# Mutating a nanobody against an FMN hydrolase

The target is FMN hydrolase / 5-amino-6-(5-phospho-D-ribitylamino)uracil phosphatase from Pseudomonadota.

Target sequence: MNIVFDFGGVLFRWQPHEFFPRLLPQRANSEAATSALVADFFQGFTGDWGDFDRGVVDEVRLAQRIAWRTGLALAEVQTIIDAVPNELQPLPHTQPLLNRLRERGHRLFFLSNMPKPYAAHLERTQPLSDWFVDGIFSSRIGIIKPEPAIFHRATAQFGIAPADTVFIDDYLMNVKAASAIGWHGIHFLSASQCESNLAARGLL

Starting nanobody (VHH), numbered sequentially like the target: EVQLVESGGGLVQAGGSLRLSCVASGITISGDLMAWYRQPPGNERDWVATIDEDFTYYADSVKGRFTVSRDNAKNTLYLQMNSLEPEDTATYYCWDVTKDIWGQGTLVTVSS

Co-folded model of the target and the binder:
Amino acid sequence: MNIVFDFGGVLFRWQPHEFFPRLLPQRANSEAATSALVADFFQGFTGDWGDFDRGVVDEVRLAQRIAWRTGLALAEVQTIIDAVPNELQPLPHTQPLLNRLRERGHRLFFLSNMPKPYAAHLERTQPLSDWFVDGIFSSRIGIIKPEPAIFHRATAQFGIAPADTVFIDDYLMNVKAASAIGWHGIHFLSASQCESNLAARGLL
Amino acid sequence: EVQLVESGGGLVQAGGSLRLSCVASGITISGDLMAWYRQPPGNERDWVATIDEDFTYYADSVKGRFTVSRDNAKNTLYLQMNSLEPEDTATYYCWDVTKDIWGQGTLVTVSS
């Protein structure tokens, strides 16, 4: 089988509700304030951050746009932008899960909405070529999930058959969009839930 | 009341054609990611075709024979099915992927 992984919240740590209070404690000074700030900052990854994921806006322009829209100081926005690489650490299940799937003969790929500087960081610091046959970072092709075009592109680039492909992502709309291109999908909620689903499919 | 209602199914001879319609009410499908799925008797649902704006995508088993389209003025999604084969026998479902709404399905039976 072909198994295509998301990164953030699936294989790599992504917990803005934990790092915003640490990095901007005067802004994110309650659970409600943190949730509102995270929502305003990222806009569900469809606005300014979506353009960053698409690779059509650079870090300087991104910071200016976020600061203007949210009322945060430019330095506060930059603090968050600069912190992201340190937050993108492998999760405890990442290496064991990928190793088990590889040992069973599956072909592993990644498909990640990821800005250019963070994609470069992950390639420099993580053994992606040891884990994956191939992968796509959205910013390098100008297409983002959940746009069907990115799954269509991945199908061609990876040389995979949709009916023999499982996509694993923690964002439900990404899973649905992959299904709309004929891939199978697992909505990732936890490592144990994901592993149970893979086992039920005969893949673990 | 929000719903997608498929129609145009029925019994057809191999080599024949059918046009399925999916009429939306209570929502507007213009701009949505829309898909057709089918469920053969006793099997899982299989992807058939998808439309996103002007772009269309097809399963290999139907490519060149089926055409997905929509008419925004009629709030309707279409599936033109040509050169039908017995393996195309299934219940066909319309799916508004953006809003996560499924139709009730329409049965297509292709006799040999």

All structures here are computed, and every binding outcome is judged from those modelled interfaces rather than measured.

## 1. D52Q

For the binder carrying D52Q, the predicted association with the target is strongly disfavored relative to the starting design. Binder D52, in CDR2, rests against target P148. Glutamine is longer and neutral, but it still ends in a polar group, which may be a poor partner for a proline ring. The variant cannot be placed reliably on the target, so its own contacts are unknown, and D52 stays.

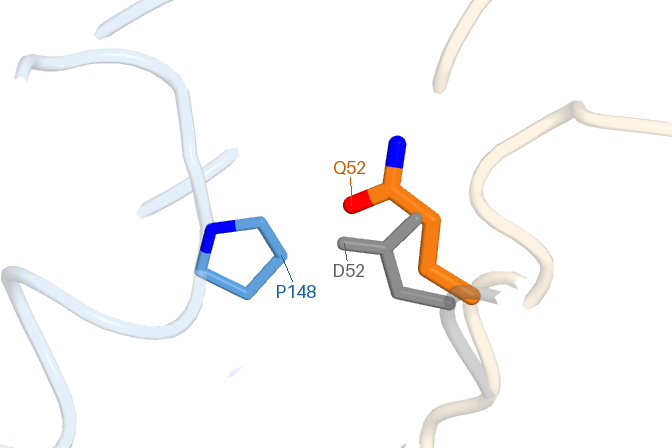
D52Q laid onto the earlier design's pose, with the old side chain in gray, the new one in orange and target P148 in blue. These views use one predicted model apiece and draw its polar contacts as dashes; a bond that most other predictions lack is treated as absent in the text.

## 2. Y57L

With Y57L, computed binding comes out much weaker than for the starting design. Binder Y57, also in CDR2, lies against target P148, H152 and I181, bridging two helical stretches. Leucine is hydrophobic but has neither the flat ring nor the reach of tyrosine, and it may be unable to span these residues. No dependable binding arrangement emerges, and the mutation is dropped.

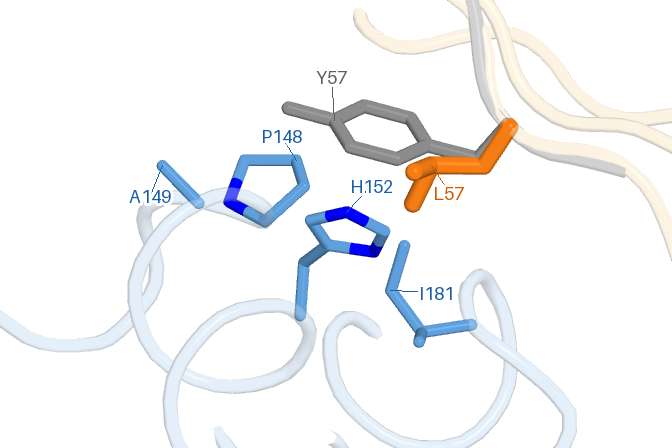
Y57L laid onto the earlier pose, with target P148, A149, H152 and I181.

## 3. Y57V

Engineered into the starting design, the Y57V mutation is predicted to loosen binding greatly. Valine is shorter than leucine and branches right beside the backbone. It probably falls short of the surface that tyrosine covers on target P148, H152 and I181, although the modelled complex is too uncertain to confirm this. The binder keeps Y57.

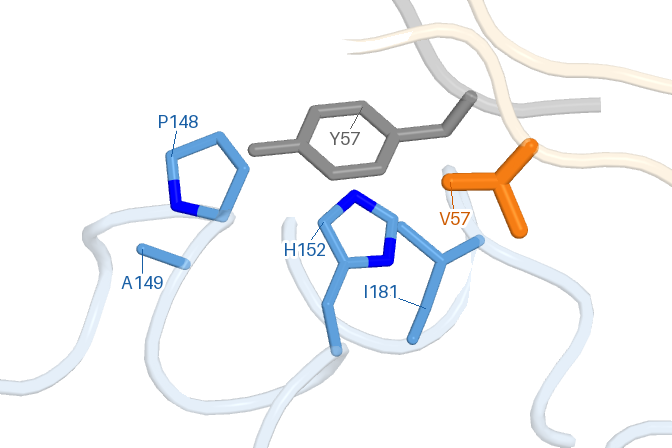
Close-up of Y57V with target P148, A149, H152 and I181.

## 4. Y57S

The binder carrying Y57S is expected to associate far less favorably than the starting design. Serine shares tyrosine's hydroxyl group but lacks the ring that holds it out from the backbone. The variant finds no convincing position on the target, which suggests that a small polar group cannot replace the packing against target P148, H152 and I181. It is set aside.

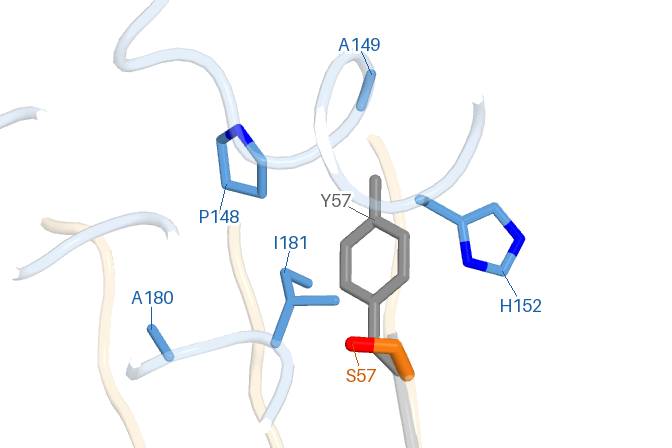
Y57S superimposed on the earlier pose, with target P148, A149, H152, A180 and I181.

## 5. Y57W

With Y57W, modelled binding is far weaker than for the starting design. Tryptophan preserves aromatic character, yet no trustworthy contacts replace those of tyrosine. Its larger, fused rings may fit poorly among target P148, H152 and I181. Since the smaller replacements also lose, the site appears to depend on tyrosine's particular shape and chemistry, and Y57 is retained.

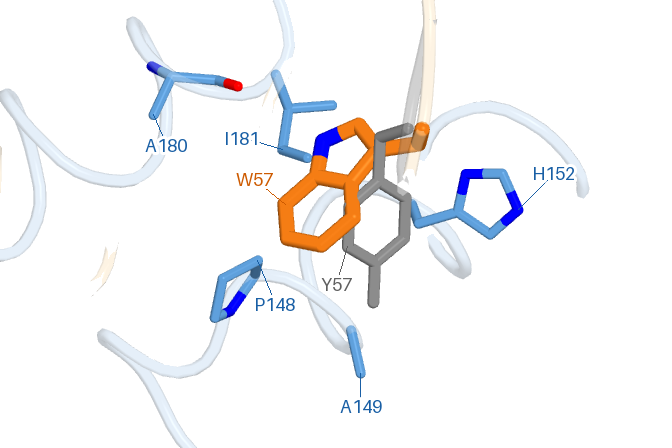
Y57W laid onto the earlier pose, with target P148, A149, H152, A180 and I181.

## 6. D52I

Introducing D52I into the starting design sharply loosens predicted binding. A hydrophobic side chain looks like a reasonable substitute for a carboxylate beside target P148, but the variant has no well-defined placement. Hydrophobicity alone seems insufficient here, perhaps because branched isoleucine presents the wrong shape to the proline. The mutation is not kept.

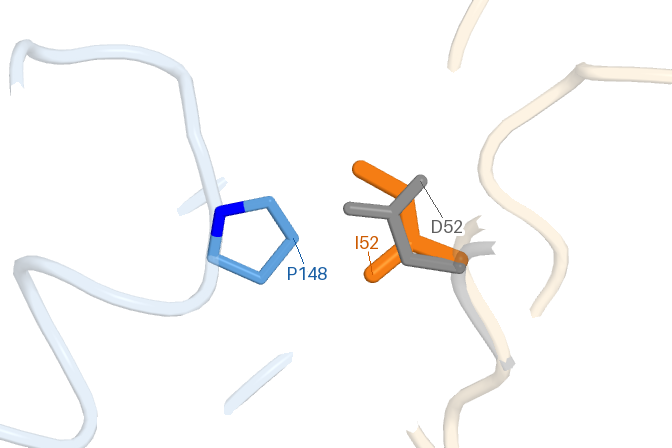
D52I superimposed on the earlier pose, beside target P148.

## 7. D100A

For the binder carrying D100A, the computed association is heavily disfavored relative to the starting design. Binder D100, in CDR3, sits against target K176. Alanine removes the carboxylate, and with it both some packing surface and a plausible attraction to the positive lysine. That explanation is an inference, since the variant yields no reliable complex. D100 stays.

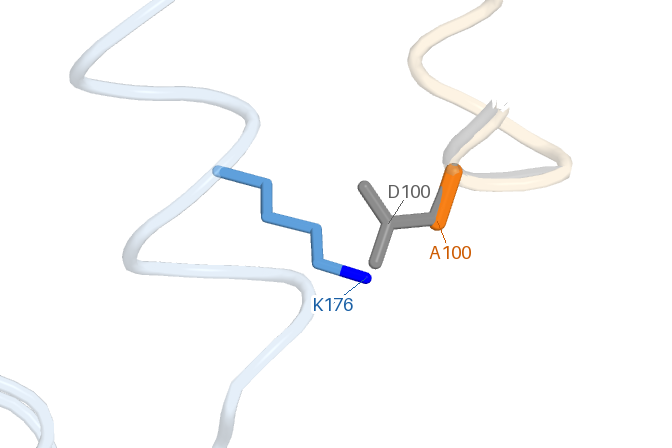
D100A laid onto the earlier pose, beside target K176.

## 8. W95A

With W95A, predicted binding falls far below that of the starting design. Binder W95, in CDR3, spreads across target K176, S179 and A180. An indole can cover both the hydrocarbon stem of a lysine and its small neighbors, whereas alanine offers only a methyl group. Losing that cover probably explains why the variant has no settled position on the target. W95 is retained.

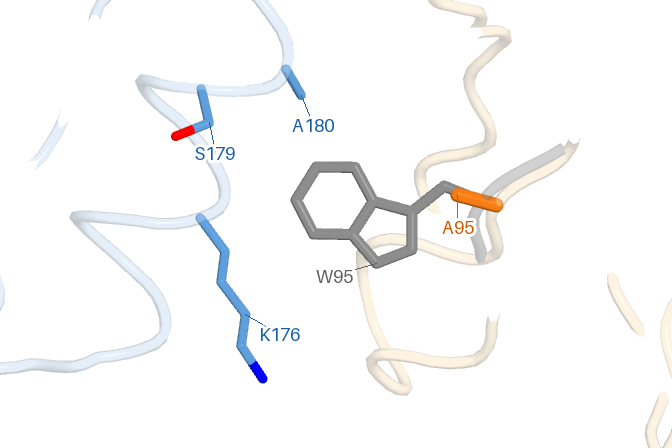
W95A laid onto the earlier pose, with target K176, S179 and A180.

## 9. L33I, T50F and Y57M

Engineered together into the starting design, L33I, T50F and Y57M are predicted to loosen binding greatly. Binder L33, in CDR1, touches target P148, A177 and A180. Binder T50, in CDR2, contacts target A180 and hydrogen bonds to its backbone.

The phenylalanine side chain cannot make that hydrogen bond, and methionine at binder position 57 removes the ring facing target P148, H152 and I181. Either change could be costly, but with simultaneous mutations and no dependable structure, the loss cannot be assigned to any one of the three. The variant is discarded.

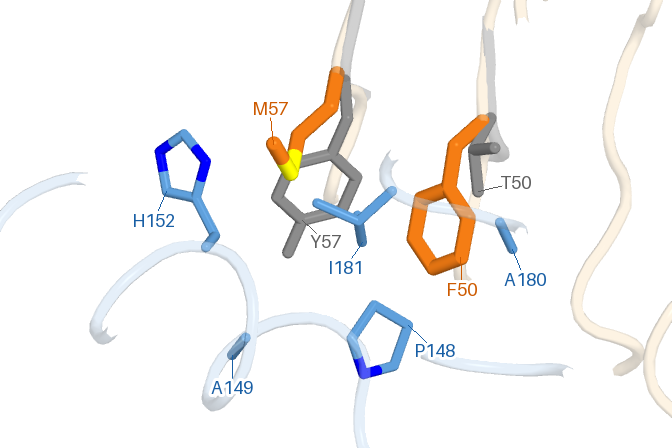
Y57M and T50F laid onto the earlier pose, with target P148, A149, H152, A180 and I181.

## 10. V97P

For the V97P binder, the modelled association is much less favorable than for the starting design. Binder V97, in CDR3, nestles against target K176 and A180. Proline is similar in size but restricts the backbone and removes its amide hydrogen, so it may distort the loop that also carries binder W95 and D100. The new contacts are uncertain, and V97 stays.

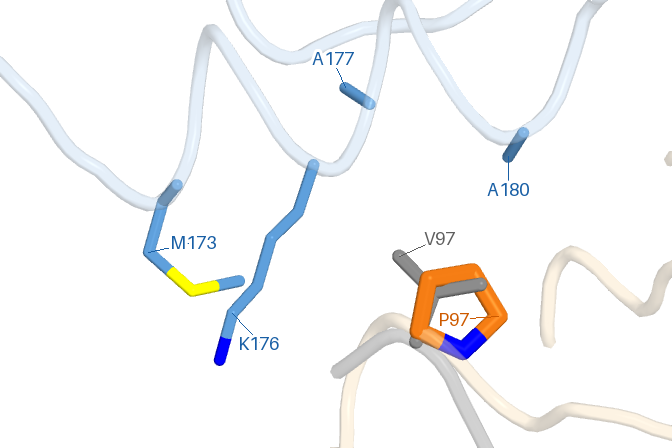
Close-up of V97P with target M173, K176, A177 and A180.

## 11. V97Y

With V97Y, binding is expected to be far weaker than for the starting design. Tyrosine has an ordinary backbone but puts a large ring where compact valine meets target K176 and A180. Crowding is a plausible cause, though the binder's placement is too doubtful to show it. Together with the proline result, this suggests that both size and backbone geometry matter here. The mutation is dropped.

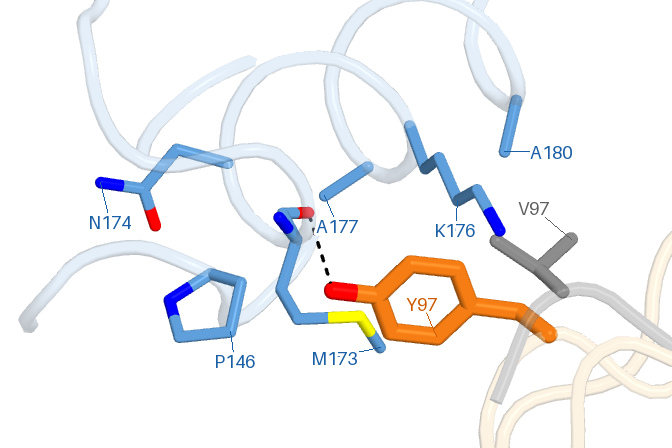
Close-up of V97Y with target P146, M173, K176, A177 and A180.

## 12. L33V, Y57I and D100V

Built into the starting design, L33V, Y57I and D100V severely weaken computed binding. They shorten the side chain facing target P148, A177 and A180, remove the ring beside target H152 and I181, and take away the negative charge near target K176. No credible complex results. The loss agrees with the single mutations at binder positions 57 and 100, but it says little about L33V alone. None is carried forward.

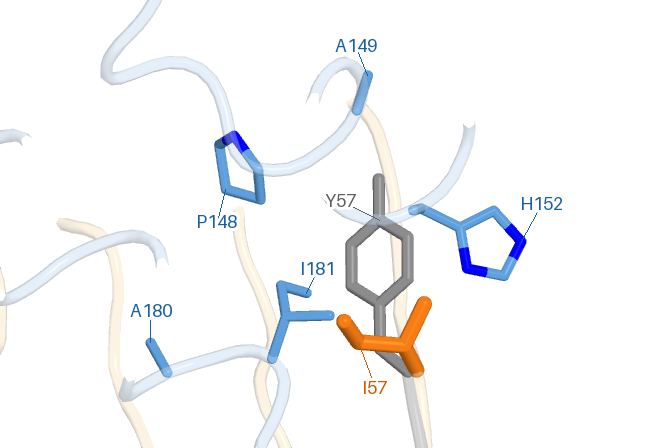
Y57I superimposed on the earlier pose, with target P148, A149, H152, A180 and I181.

## 13. D100T

For the binder carrying D100T, the predicted association is strongly disfavored relative to the starting design. Threonine is polar and can hydrogen bond, but it is uncharged and branched. As with alanine, the variant cannot be positioned with confidence. Polarity alone therefore seems unable to replace aspartate beside target K176, which is consistent with a role for charge. D100 is kept.

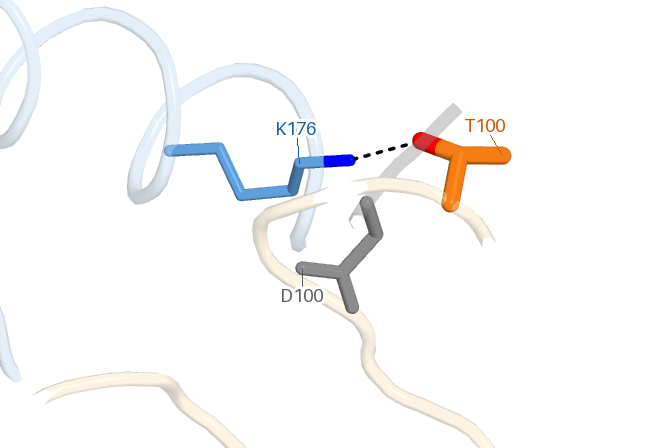
Close-up of D100T beside target K176.

## 14. D52K

With D52K, modelled binding comes out much weaker than for the starting design. Lysine reverses the charge and replaces the short aspartate beside target P148 with a long, flexible chain. It may offer the proline little firm surface, but there are no reliable new contacts to explain the result. The starting design remains the best design so far.

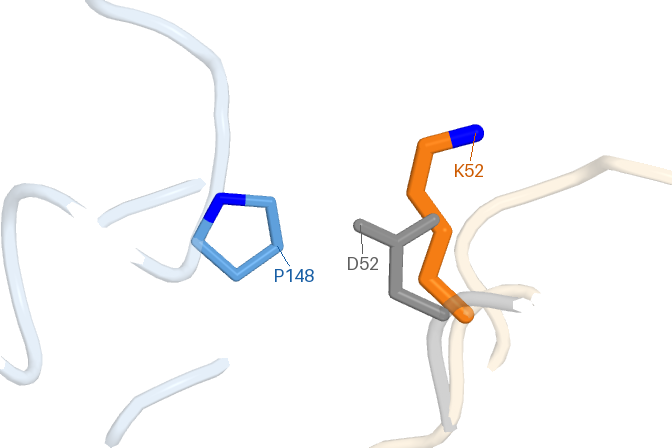
D52K laid onto the earlier pose, beside target P148.

## 15. D52Y

Engineered into the starting design, the D52Y mutation is predicted to tighten binding greatly. Binder Y52 rests against target P148 just as aspartate does, so the difference probably lies in the quality of that contact. Aromatic rings pair well with proline, whose ring hydrogens can point toward their electron-rich face. Glutamine, isoleucine and lysine all lack such a face, which would explain why they bring no similar benefit. This variant becomes the best design so far.

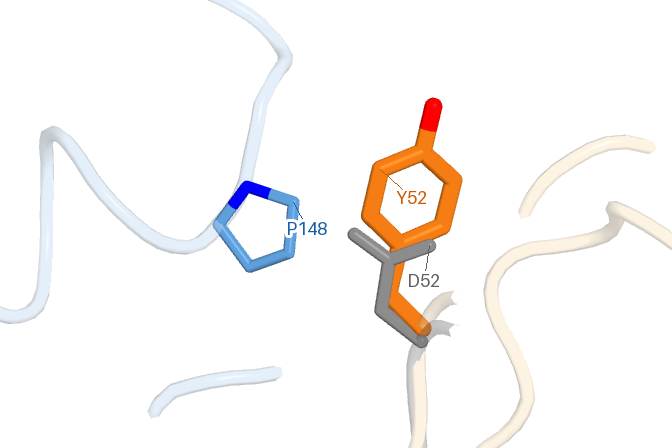
Close-up of D52Y beside target P148.

## 16. L33I

For the binder carrying L33I on top of D52Y, the computed association is favored over the best design so far. Leucine at this CDR1 position touches target P148, A177 and A180, whereas isoleucine keeps only P148. The contacts do not explain the gain, though the altered branching might improve the local fit.

The same mutation appears in variant 9, alongside other changes and without Y52. A losing combination can thus contain a mutation that helps in another setting. L33I is carried forward with D52Y.

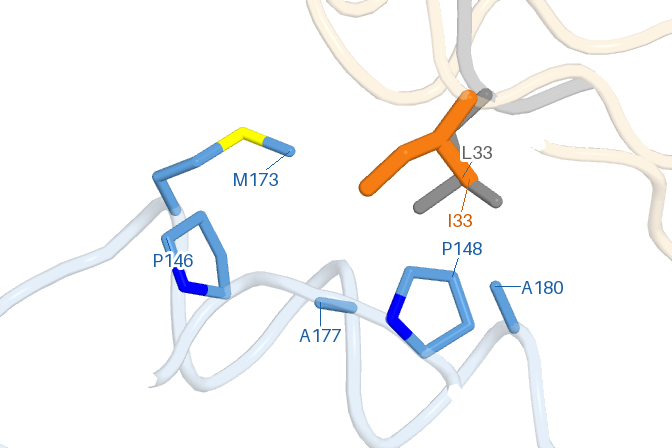
Close-up of L33I with target P146, P148, M173, A177 and A180.

## 17. T50N, Y52R and W95L

With T50N, Y52R and W95L, predicted binding comes out far weaker than for the best design so far. Asparagine may not reproduce the hydrogen bond from binder T50 to the backbone of target A180. Arginine removes the aromatic ring beside target P148, and leucine shrinks the side chain that, in this design, covers target K176 and S179. The variant has no clear binding arrangement, and the three effects cannot be separated. All three mutations are dropped.

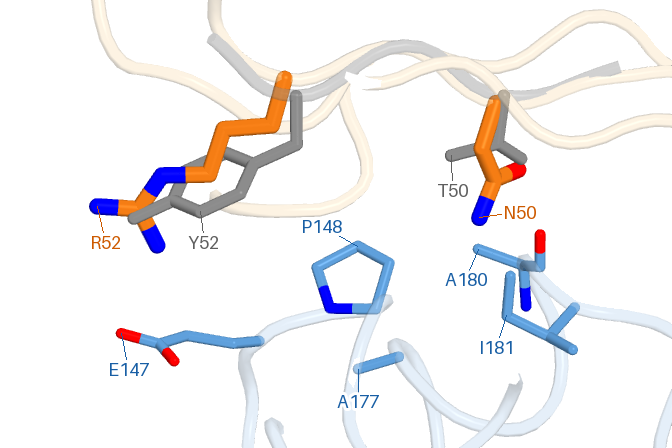
Y52R and T50N laid onto the earlier pose, with target E147, P148, A177, A180 and I181.

## 18. S30R, F55L and T98N

Added to the best design so far, S30R, F55L and T98N tighten modelled binding. Binder positions 30, in CDR1, and 55, in CDR2, make no consistent contact with the target before or after mutation. In CDR3, T98 only grazes target M173 and K176, while N98 settles against M173. Meanwhile, binder V97 loses its contact with target A180.

The closer approach to target M173 is a possible source of the gain, but no variant isolates T98N, and the other mutations could act indirectly through loop shape or charge. All three are kept.

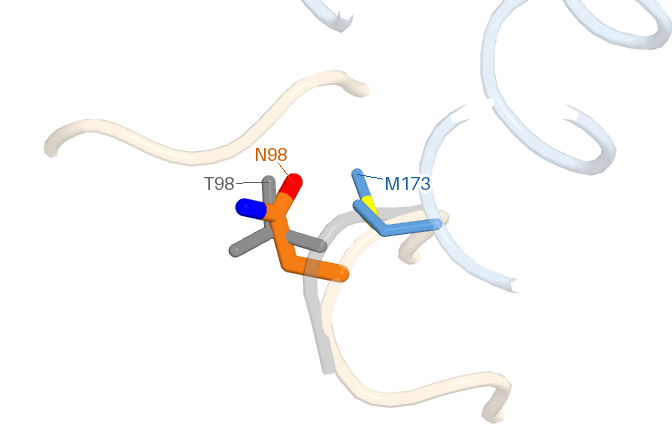
Close-up of T98N beside target M173.

## The resulting design

The best design overall is variant 18, which carries S30R, L33I, D52Y, F55L and T98N. It is predicted to bind far better than the starting nanobody, and its interface is modelled with confidence.

Final sequence: EVQLVESGGGLVQAGGSLRLSCVASGITIRGDIMAWYRQPPGNERDWVATIYEDLTYYADSVKGRFTVSRDNAKNTLYLQMNSLEPEDTATYYCWDVNKDIWGQGTLVTVSS

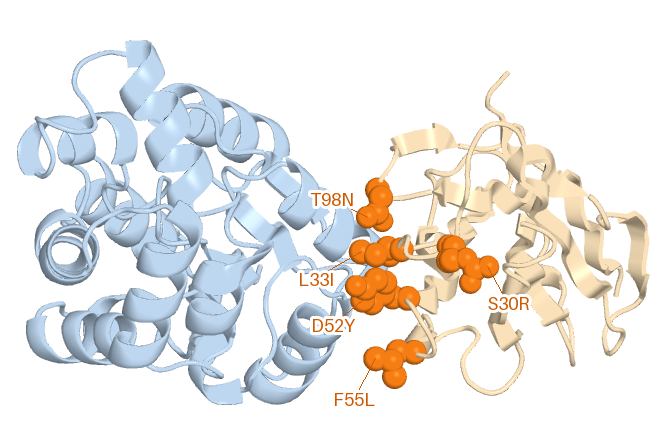
The whole final complex, with the target in pale blue, the binder in pale orange and the side chains that differ from the start as orange spheres.

## What this target wants from a binder

Around target P148, the predictions favor tyrosines at binder positions 52 and 57, with isoleucine at 33. All three touch the proline, and Y57 extends to target A149, H152 and I181 in the final model. D52Y gives the clearest gain from a single mutation.

Along the target helix from M173 to I181, the predictions favor a broad tryptophan at binder position 95, a compact valine at 97 and an acidic aspartate at 100. All three meet target K176, with V97 also making a backbone hydrogen bond to it in the final model. Binder N98 adds contact with target M173, although it is supported only in combination with R30 and L55.

The modelled interface also includes hydrogen bonds to the target's backbone, from binder Y37 to S179 and from binder W47 and T50 to A180. W47 additionally lies against target A180, I181 and G182. These contacts seem worth preserving, but framework residues Y37 and W47 are never mutated, and T50 changes only in combinations.

The predictions disfavor glutamine, isoleucine or lysine at binder position 52, every tested replacement of Y57, alanine at 95, proline or tyrosine at 97, and the uncharged substitutes tried at 100. They reward an aromatic ring only where it appears to fit: tyrosine is strongly favored at binder position 52, beside target P148, and strongly disfavored at 97, beside target K176 and A180.